# Side-chain recognition between a minibinder and a Rhizopus lipid transfer protein

The target was the phosphatidylglycerol/phosphatidylinositol transfer protein of Rhizopus.

Target sequence: MQLKSLLASAFCFVAFLLTVEGRMTFWSSRYFNALGESNVEYLDCGVGDEPFQLESIKVLPEYVKPGENVTVIVKGIATEKIEDGAYADVTVKVGLVKLLHKQFDICEELKNNRDNVNIQCPIEKGPIEIKATAALPKEIPRAKFVVAARAFTENNDDLACVNLSVDFRPKRPKLRSIWSNN

Starting binder sequence: SSSSSSSSFFFVFFFYALVKKILKAYKKKGKINGLSEEDIEKIIRKKAKDKNMEIDEDGVEFFKKYFLERLNQ

Predicted complex (target, then binder):
């Protein structure tokens, strides 16, 4: 009984094609928050000449909850082939506190997660859509986690840089009591 | 679902869940009262090492705090 993801929602995103040059990836995340409730934000921290040109990160559902399935869709453009040996340094923080760091072999991670991802190395030049699904554990600390990821080619050149946050802190009550004409 | 897969972006959540499962098993066997804070810390460090994760003192204290709060509820 597992996997019943919202595959139908993938094509509904097509209507959101407001092609704005420049800061599209940052604006997409911010505007998504303004149009609907989301506890996920991302920032492209690349300098712009990396072989992987990030276009967007979409997380479904937009409000991520512990114990639920999450689908992450990463769109971008590879300006060169991405080969075996590419890796990512991933650091997780809460506030200024570094919790964990792990280096991942990208192609090995894609291979080990073949049932939950739609792509394998080598990743050919051109448009890329990476779709990955995970079932989150129910017990997650109620904190805002920042995941800082830096990817490198097999030659140790920059490949991509992404910061992504997921906020599991309790929501504050809405300010309905300001109208206390009880 | 137990897959051999673990999401690279979400590895921290699976790490937390793993260590909590181990500590809950100790509690069920009546051994949690015999586990000092140092023993909990050793489990945190061992499981991070088993998963090829680096964890420093601030990270250990963060997880230890959350485990103590959950185990004492």
């Amino acid at each position: 009984m597992q996997l019943k993801s919202l595959l139908a929602s993938a094509f509904c995103f097509v209507a959101f094609l407001l092609t704005v040059e420049g800061r599209m990836t940052f604006w997409s995340s911010r505007y998504f928050n303004a149009l609907g409730e989301s506890n996920v934000e991302y920032l492209d921290c690349g300098v712009g000449d990396e072989p992987f040109q990030l276009e967007s990160i979409k997380v479904l559902p937009e409000y991520v909850k512990p114990g639920e399935n999450v689908t992450v869709i990463v769109k971008g453009i590879a300006t060169e082939k991405i080969e075996d040996g590419a890796y990512a340094d991933v650091t997780v923080k809460v506030g200024l506190v570094k919790l964990l760091h792990k280096q991942f072999d990208i192609c090995e991670e894609l291979k080990n997660n073949r049932d939950n991802v739609n792509i394998q190395c080598p990743i050919e030049k051109g448009p890329i859509e990476i779709k990955a699904t995970a079932a989150l554990p129910k017990e997650i600390p109620r904190a805002k986690f920042v995941v800082a990821a830096r990817a490198f080619t097999e030659n140790n050149d920059d490949l991509a840089c992404v910061n992504l946050s997921v906020d599991f802190r309790p929501k504050r009550p809405k300010l309905r009591s300001i109208w206390s004409n009880n | 679902s137990s897959s051999s897969s673990s999401s690279s972006f979400f590895f921290v959540f699976f790490f937390y869940a793993l260590v909590k499962k181990i500590l809950k098993a100790y509690k069920k066997k009546g051994k949690i009262n015999g586990l000092s804070e140092e023993d909990i810390e050793k489990i945190i460090r061992k499981k991070a090492k088993d998963k090829n994760m680096e964890i420093d003192e601030d990270g250990v204290e963060f997880f230890k705090k959350y485990f103590l709060e959950r185990l004492n509820q």

All structures and outcomes described here were computed, and none was confirmed by experiment.

1. Predicted binding strength for the S7A, F62L, F63Y variant was far lower than for the starting design, which remained the incumbent. No reliable pose emerged. In the binder's third helix, F62 had rested on target V94 and L99, and F63 on target L99 and L100, whereas loop residue S7 had only grazed target A134. Shrinking one ring and adding a hydroxyl to the other may have spoiled a nonpolar fit.

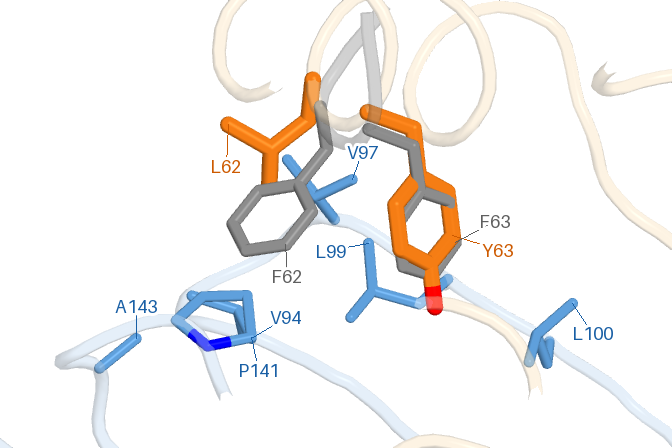
Binder edits F62L and F63Y near target V94, L99 and L100, with old side chains gray, new ones orange and target residues blue. In every panel, a dashed line is a polar contact in that particular model; the text counts only contacts that most of the models share.

2. With S3N, N52K and Y66H, the binder was predicted to bind more readily, and this variant became the incumbent. Binder loop positions 3 and 52 still touched the target only lightly, and H66 lay against target P141 as the tyrosine had. Binder S5 and S6 even lost their hydrogen bonds to target N113. The contacts did not explain the gain.

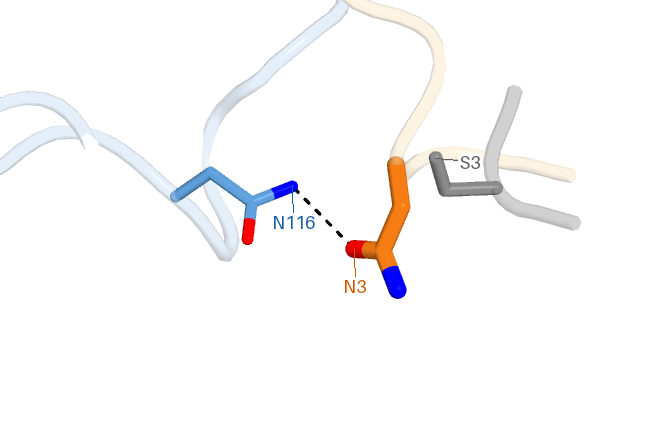
Binder edit S3N beside target N116.

3. Taken together, S2N, F14Y and F63I were a large loss for predicted binding and were discarded. In the binder's first helix, Y14 kept its hold on target P137 and gained a hydrogen bond to the backbone of target A135. However, I63 no longer reached target L99 and L100, and N2 lost a marginal contact. Binder V12 also parted from target F145. The lost nonpolar packing plausibly outweighed the new bond.

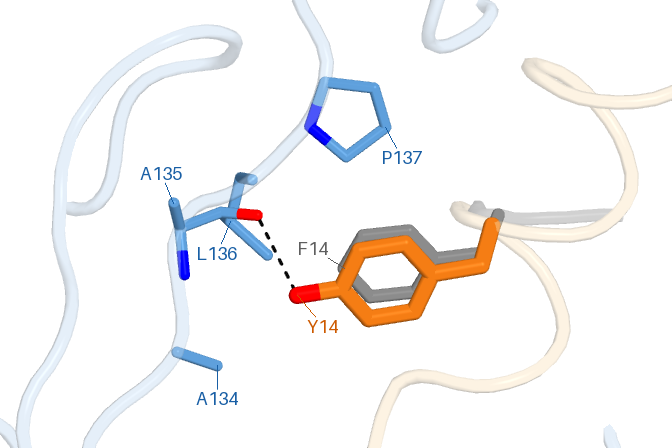
Binder edit F14Y beside target A134, A135, L136 and P137.

4. Modelled binding strength for F9I, K20F and G34K was higher than for the incumbent, and all three were carried forward. Binder loop residue I9 only brushed target V147, where the phenylalanine had packed. In the first helix, F20 lay against target E139 without the lysine's salt bridge, and binder K24 lost its bridge to the same glutamate. K34 made no lasting contact. The source of the gain was unclear, but those ion pairs appeared dispensable, as exposed ones often are.

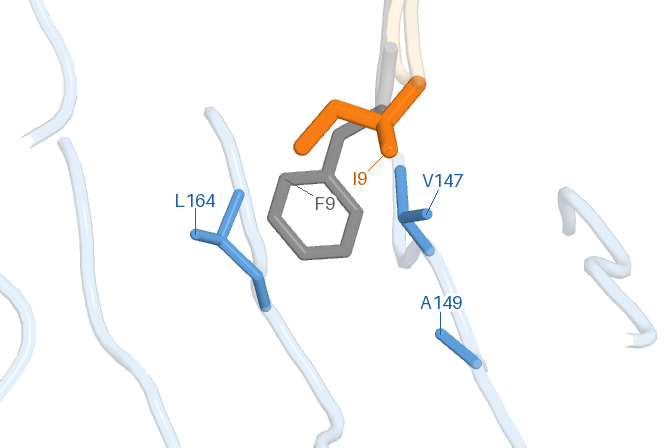
Binder edit F9I near target V147, A149 and L164.

5. Carrying F14L, Y16F and R70Q, the binder was expected to bind less readily, so the incumbent stayed. L14 gave up the ring's contact with target P137. F16, also in the first helix, retained target P141 but exchanged target E139 and I140 for F145, while Q70 in the third helix lost a faint contact with E139. The pose shifted, perhaps because the first helix was less well seated on the target's 137–141 loop.

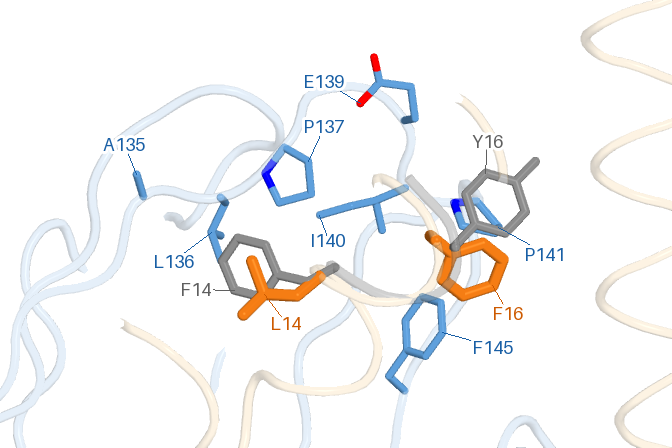
Binder edits Y16F and F14L near target A135, P137, E139, I140, P141 and F145.

6. In the predictions, F13L, E54R and F62L were a large loss for binding, and none was kept. Binder L13 still met target P137, I140, F145 and F168, and R54 preserved the backbone pairing with target H101. L62 held target V94 and L99 but lost P141, and the pose moved. Leucine can touch the same neighbors as phenylalanine while filling less space, which may have mattered here. F62L had now appeared in two poor variants, though never alone.

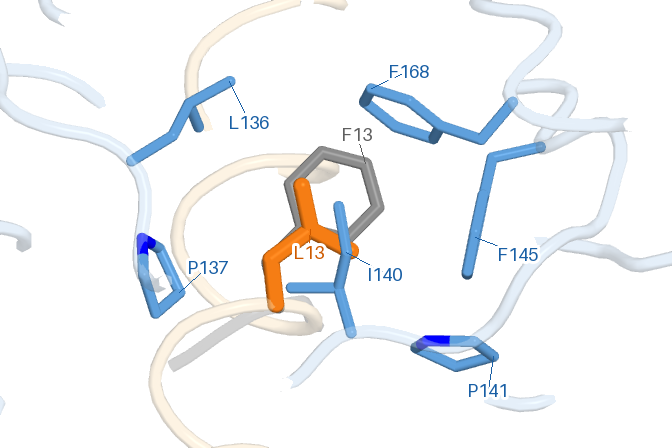
Binder edit F13L among target L136, P137, I140, P141, F145 and F168.

7. Computed binding strength for M53T, D56A and D58L fell far below that of the incumbent, which was retained. The variant found no dependable pose. Binder M53, in the loop before the third helix, had packed on target L100 and K102, and threonine offered a shorter, more polar surface. The aspartates had only skimmed the target around K98, but such residues can stabilize the start of a helix, so the binder's own fold may also have suffered.

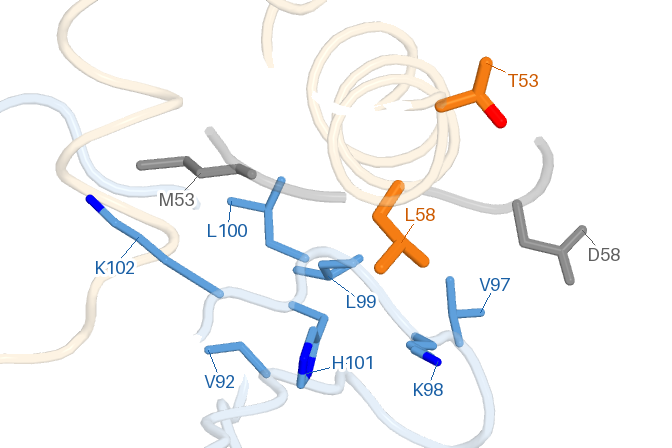
Binder edits D58L and M53T, with the variant laid onto the earlier design's pose, near target V92 and V97 to K102.

8. With F11Y, Y16I and R70D, the binder was predicted to bind much less readily, and the edits were dropped. Again no pose could be trusted. Binder F11 had been enclosed by target V90, V92, L100, K102 and F104, a largely nonpolar site where a hydroxyl would probably lack a partner. I16 also removed a ring from the target loop around P141, and D70 risked placing a negative charge near target E139. Any of these could have contributed.

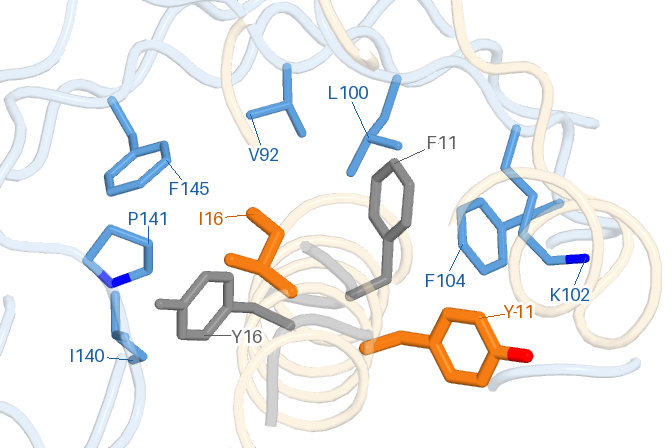
Binder edits F11Y and Y16I near target V92, L100, K102, F104, I140, P141 and F145.

9. The combination S7L, S8A and F14Y was a gain for modelled binding and became the incumbent. In the binder's N-terminal loop, L7 packed on target A132 and A134, where serine had made no stable contact, and A8 settled against target F104. Y14 again donated or accepted a hydrogen bond at the target A135 backbone while covering P137. Added nonpolar contact and this bond probably both helped, and the result suggested that F14Y had not been the main liability in round 3.

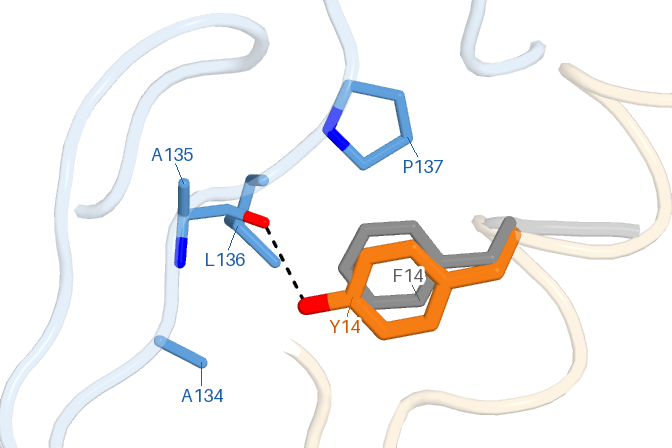
Binder edit F14Y next to target A134, A135, L136 and P137.

10. Predicted binding strength for A8R, K51M and K52R was far lower than for the incumbent, and the set was rejected. Binder R8 formed a salt bridge with target E109 but brought its positive charge close to target K102. Nearby, binder F10 lost target V72 and F11 lost target H101. M51 kept its backbone hydrogen bond to target K102, and R52 remained peripheral. Repulsion and crowding at position 8 were the likeliest explanation.

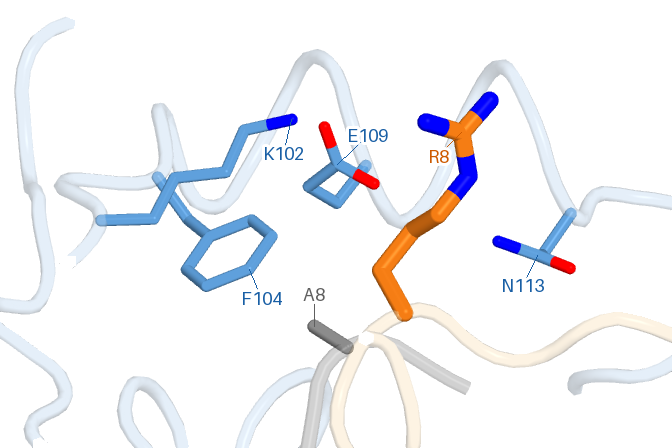
Binder edit A8R near target K102, F104, E109 and N113.

11. Given Y16N, M53I and D56S, the binder was expected to bind more readily, and these edits joined the incumbent. N16 traded the tyrosine's broad packing for a hydrogen bond to the target E139 backbone, while still touching target P141. I53 preserved the packing on target L100 and K102. S56, replacing a barely engaged aspartate, bonded to the backbone of target K98 and L99, extending the pairing begun by binder E54. Small polar side chains seemed well suited to these exposed backbone groups.

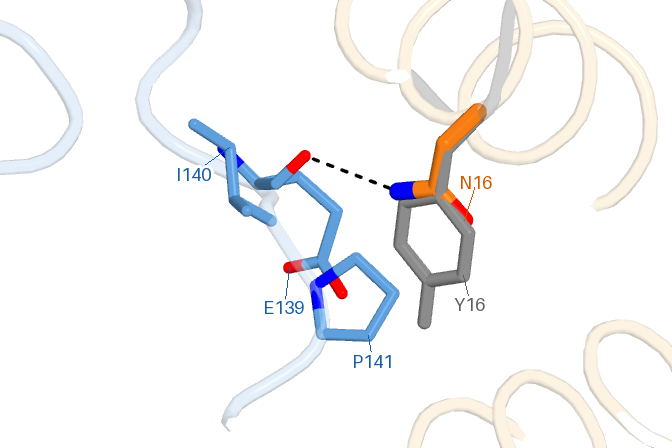
Binder edit Y16N beside target E139, I140 and P141.

12. As modelled, F11R, Y14H and R70E were a large loss for binding, leaving the incumbent in place. Binder R11 abandoned the nonpolar site around target V90, V92 and F104 and lay against the like-charged target K102. H14 kept target P137 but lost the bond to A135, and E70 forfeited the salt bridge that the arginine had by then formed with target E139. The pose shifted, most plausibly because a charge had replaced a deeply seated ring.

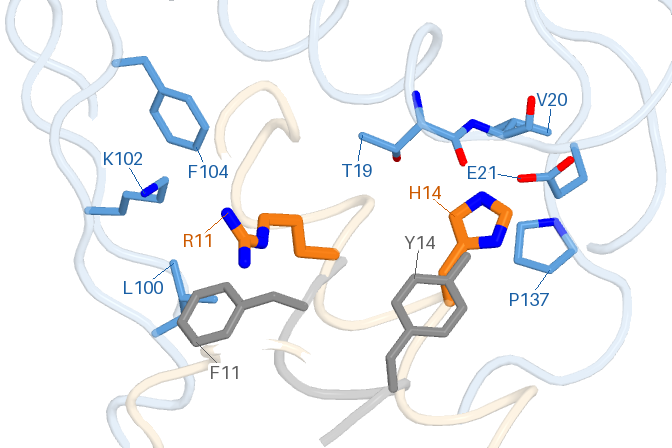
Binder edits F11R and Y14H, shown with target T19, V20, E21, L100, K102, F104 and P137.

13. Computed binding strength for F20Y, F63I and R70K was lower than for the incumbent, so they were not adopted. Binder Y20 still lay on target E139, and K70 kept the salt bridge, though with less packing. I63 lost target L100, as did binder F15, and binder V12 lost target F145. The resemblance to round 3 suggested that the ring at position 63 supported the neighboring nonpolar contacts as well as its own.

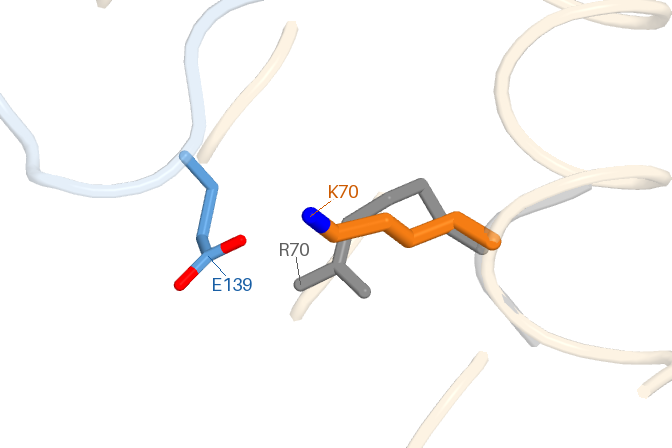
Binder edit R70K beside target E139.

14. With S6L, E54L and S56Y, the binder was predicted to bind about as before, and the incumbent stood. Binder L6 gained packing on target N113, N116, T133 and A134, and Y56 spread over target K98 to H101. Positions 54 and 56 both lost side-chain hydrogen bonds but kept their backbone pairing with the target. Added surface may simply have offset the lost polar contacts.

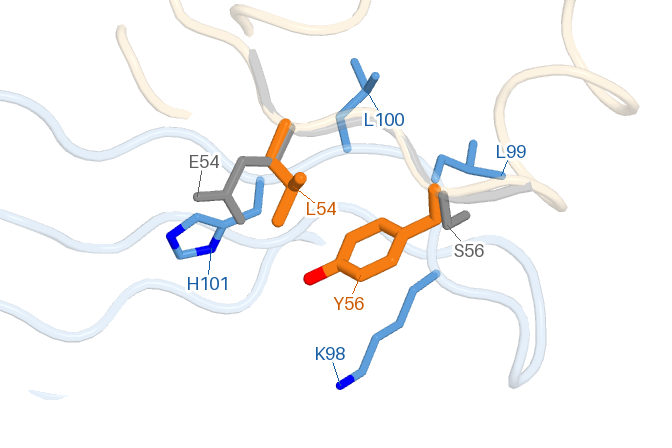
Binder edits S56Y and E54L along target K98, L99, L100 and H101.

15. Together, F13Y, Y14A and I55T were a large loss for predicted binding and were set aside. Binder Y13 kept its neighbors and added target L136, but carried a hydroxyl into nonpolar surroundings. A14 lost both target A135 and P137, and loop residue T55 scarcely reached target L100, on which the isoleucine had packed. The pose moved, and binder S56 lost its backbone pairing with target L99. Several supports had apparently weakened at once.

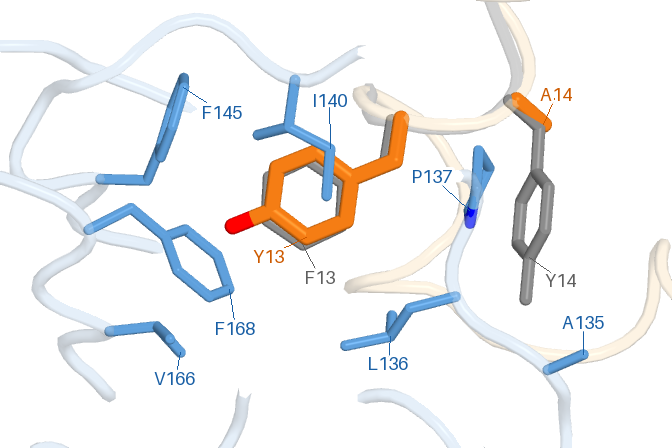
Binder edits F13Y and Y14A near target A135, L136, P137, I140, F145 and F168.

16. Modelled binding strength for D58E, H66Y and R70K was level with that of the incumbent, which was kept. All three lay in the binder's third helix. E58 packed on target V97 as the aspartate had. Y66 retained the histidine's hydrogen bond to target E139 and its contact with P141, and also reached target I140. K70 lost contact with E139, so that salt bridge was either minor or compensated by the larger ring.

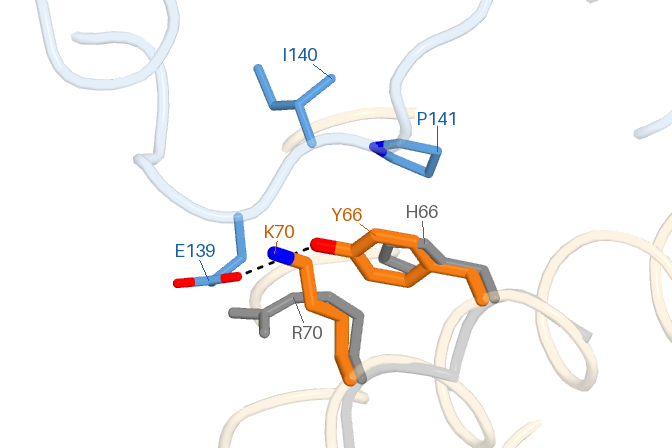
Binder edits H66Y and R70K near target E139, I140 and P141.

17. In the predictions, G30K, H66Y and R70K made little difference to binding, and the incumbent was unchanged. Position 30, in the binder's first helix, stayed clear of the target. Y66 packed on target I140 and P141, but this time neither it nor K70 bonded to target E139. These polar contacts with the glutamate's side chain therefore appeared not to be essential.

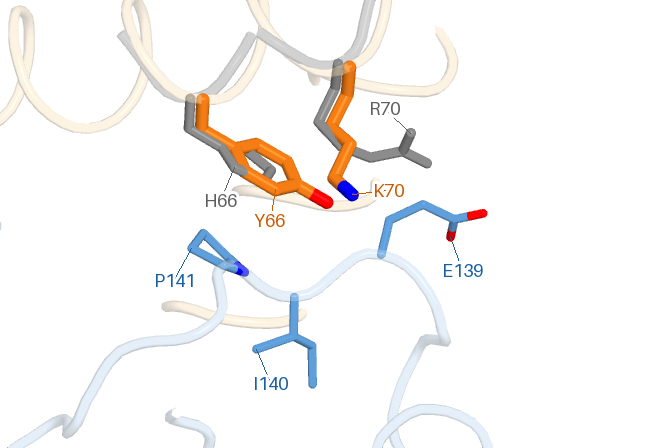
Binder edits H66Y and R70K beside target E139, I140 and P141.

The best design was the one produced in round 11. It combined S3N, S7L, S8A, F9I, F14Y, Y16N, K20F, G34K, N52K, M53I, D56S and Y66H, had a confidently modelled interface, and was predicted to bind far better than the starting design.

Final binder sequence: SSNSSSLAIFFVFYFNALVFKILKAYKKKGKINKLSEEDIEKIIRKKAKDKKIEISEDGVEFFKKHFLERLNQ

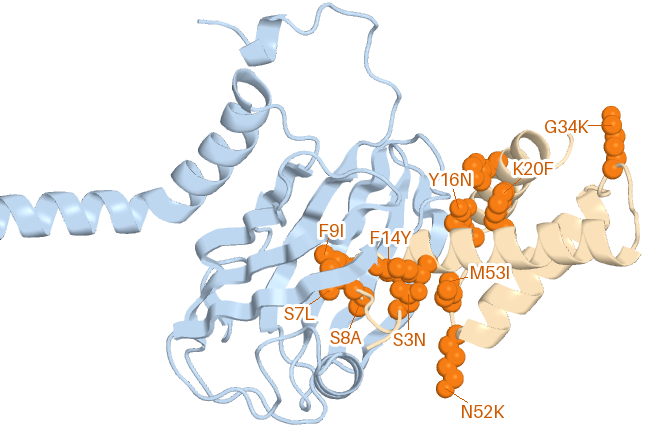
The final complex, with the target pale blue, the binder pale orange and side chains that differ from the start as orange spheres.

Because edits were always made in groups, the preferences at single positions remained inferences. The predictions favored a nonpolar core built on binder F10 to F15. F11 sat among target V90, V92, L100 and F104, and F13 against target P137, I140, F145 and F168. Binder F62 and F63 added aromatic cover around target L99 and L100, supported by aliphatic side chains at binder positions 53 and 55. Every variant that replaced F11, F13, F62 or F63 fared worse.

Around this core, the predictions favored leucine at binder position 7 against target A134, and a small side chain at position 8 against target F104. They also favored hydrogen bonds to the target's backbone, from binder Y14 to A135, N16 to E139, and the 54–56 loop to the strand from K98 to H101. Binder position 66 accepted histidine or tyrosine against target P141, and salt bridges to target E139 seemed optional. The changes to avoid, on these predictions, were smaller or more polar side chains in the core, loss of the ring at binder position 14, arginine at positions 8 or 11 near target K102, and possibly an acid at position 70 near target E139.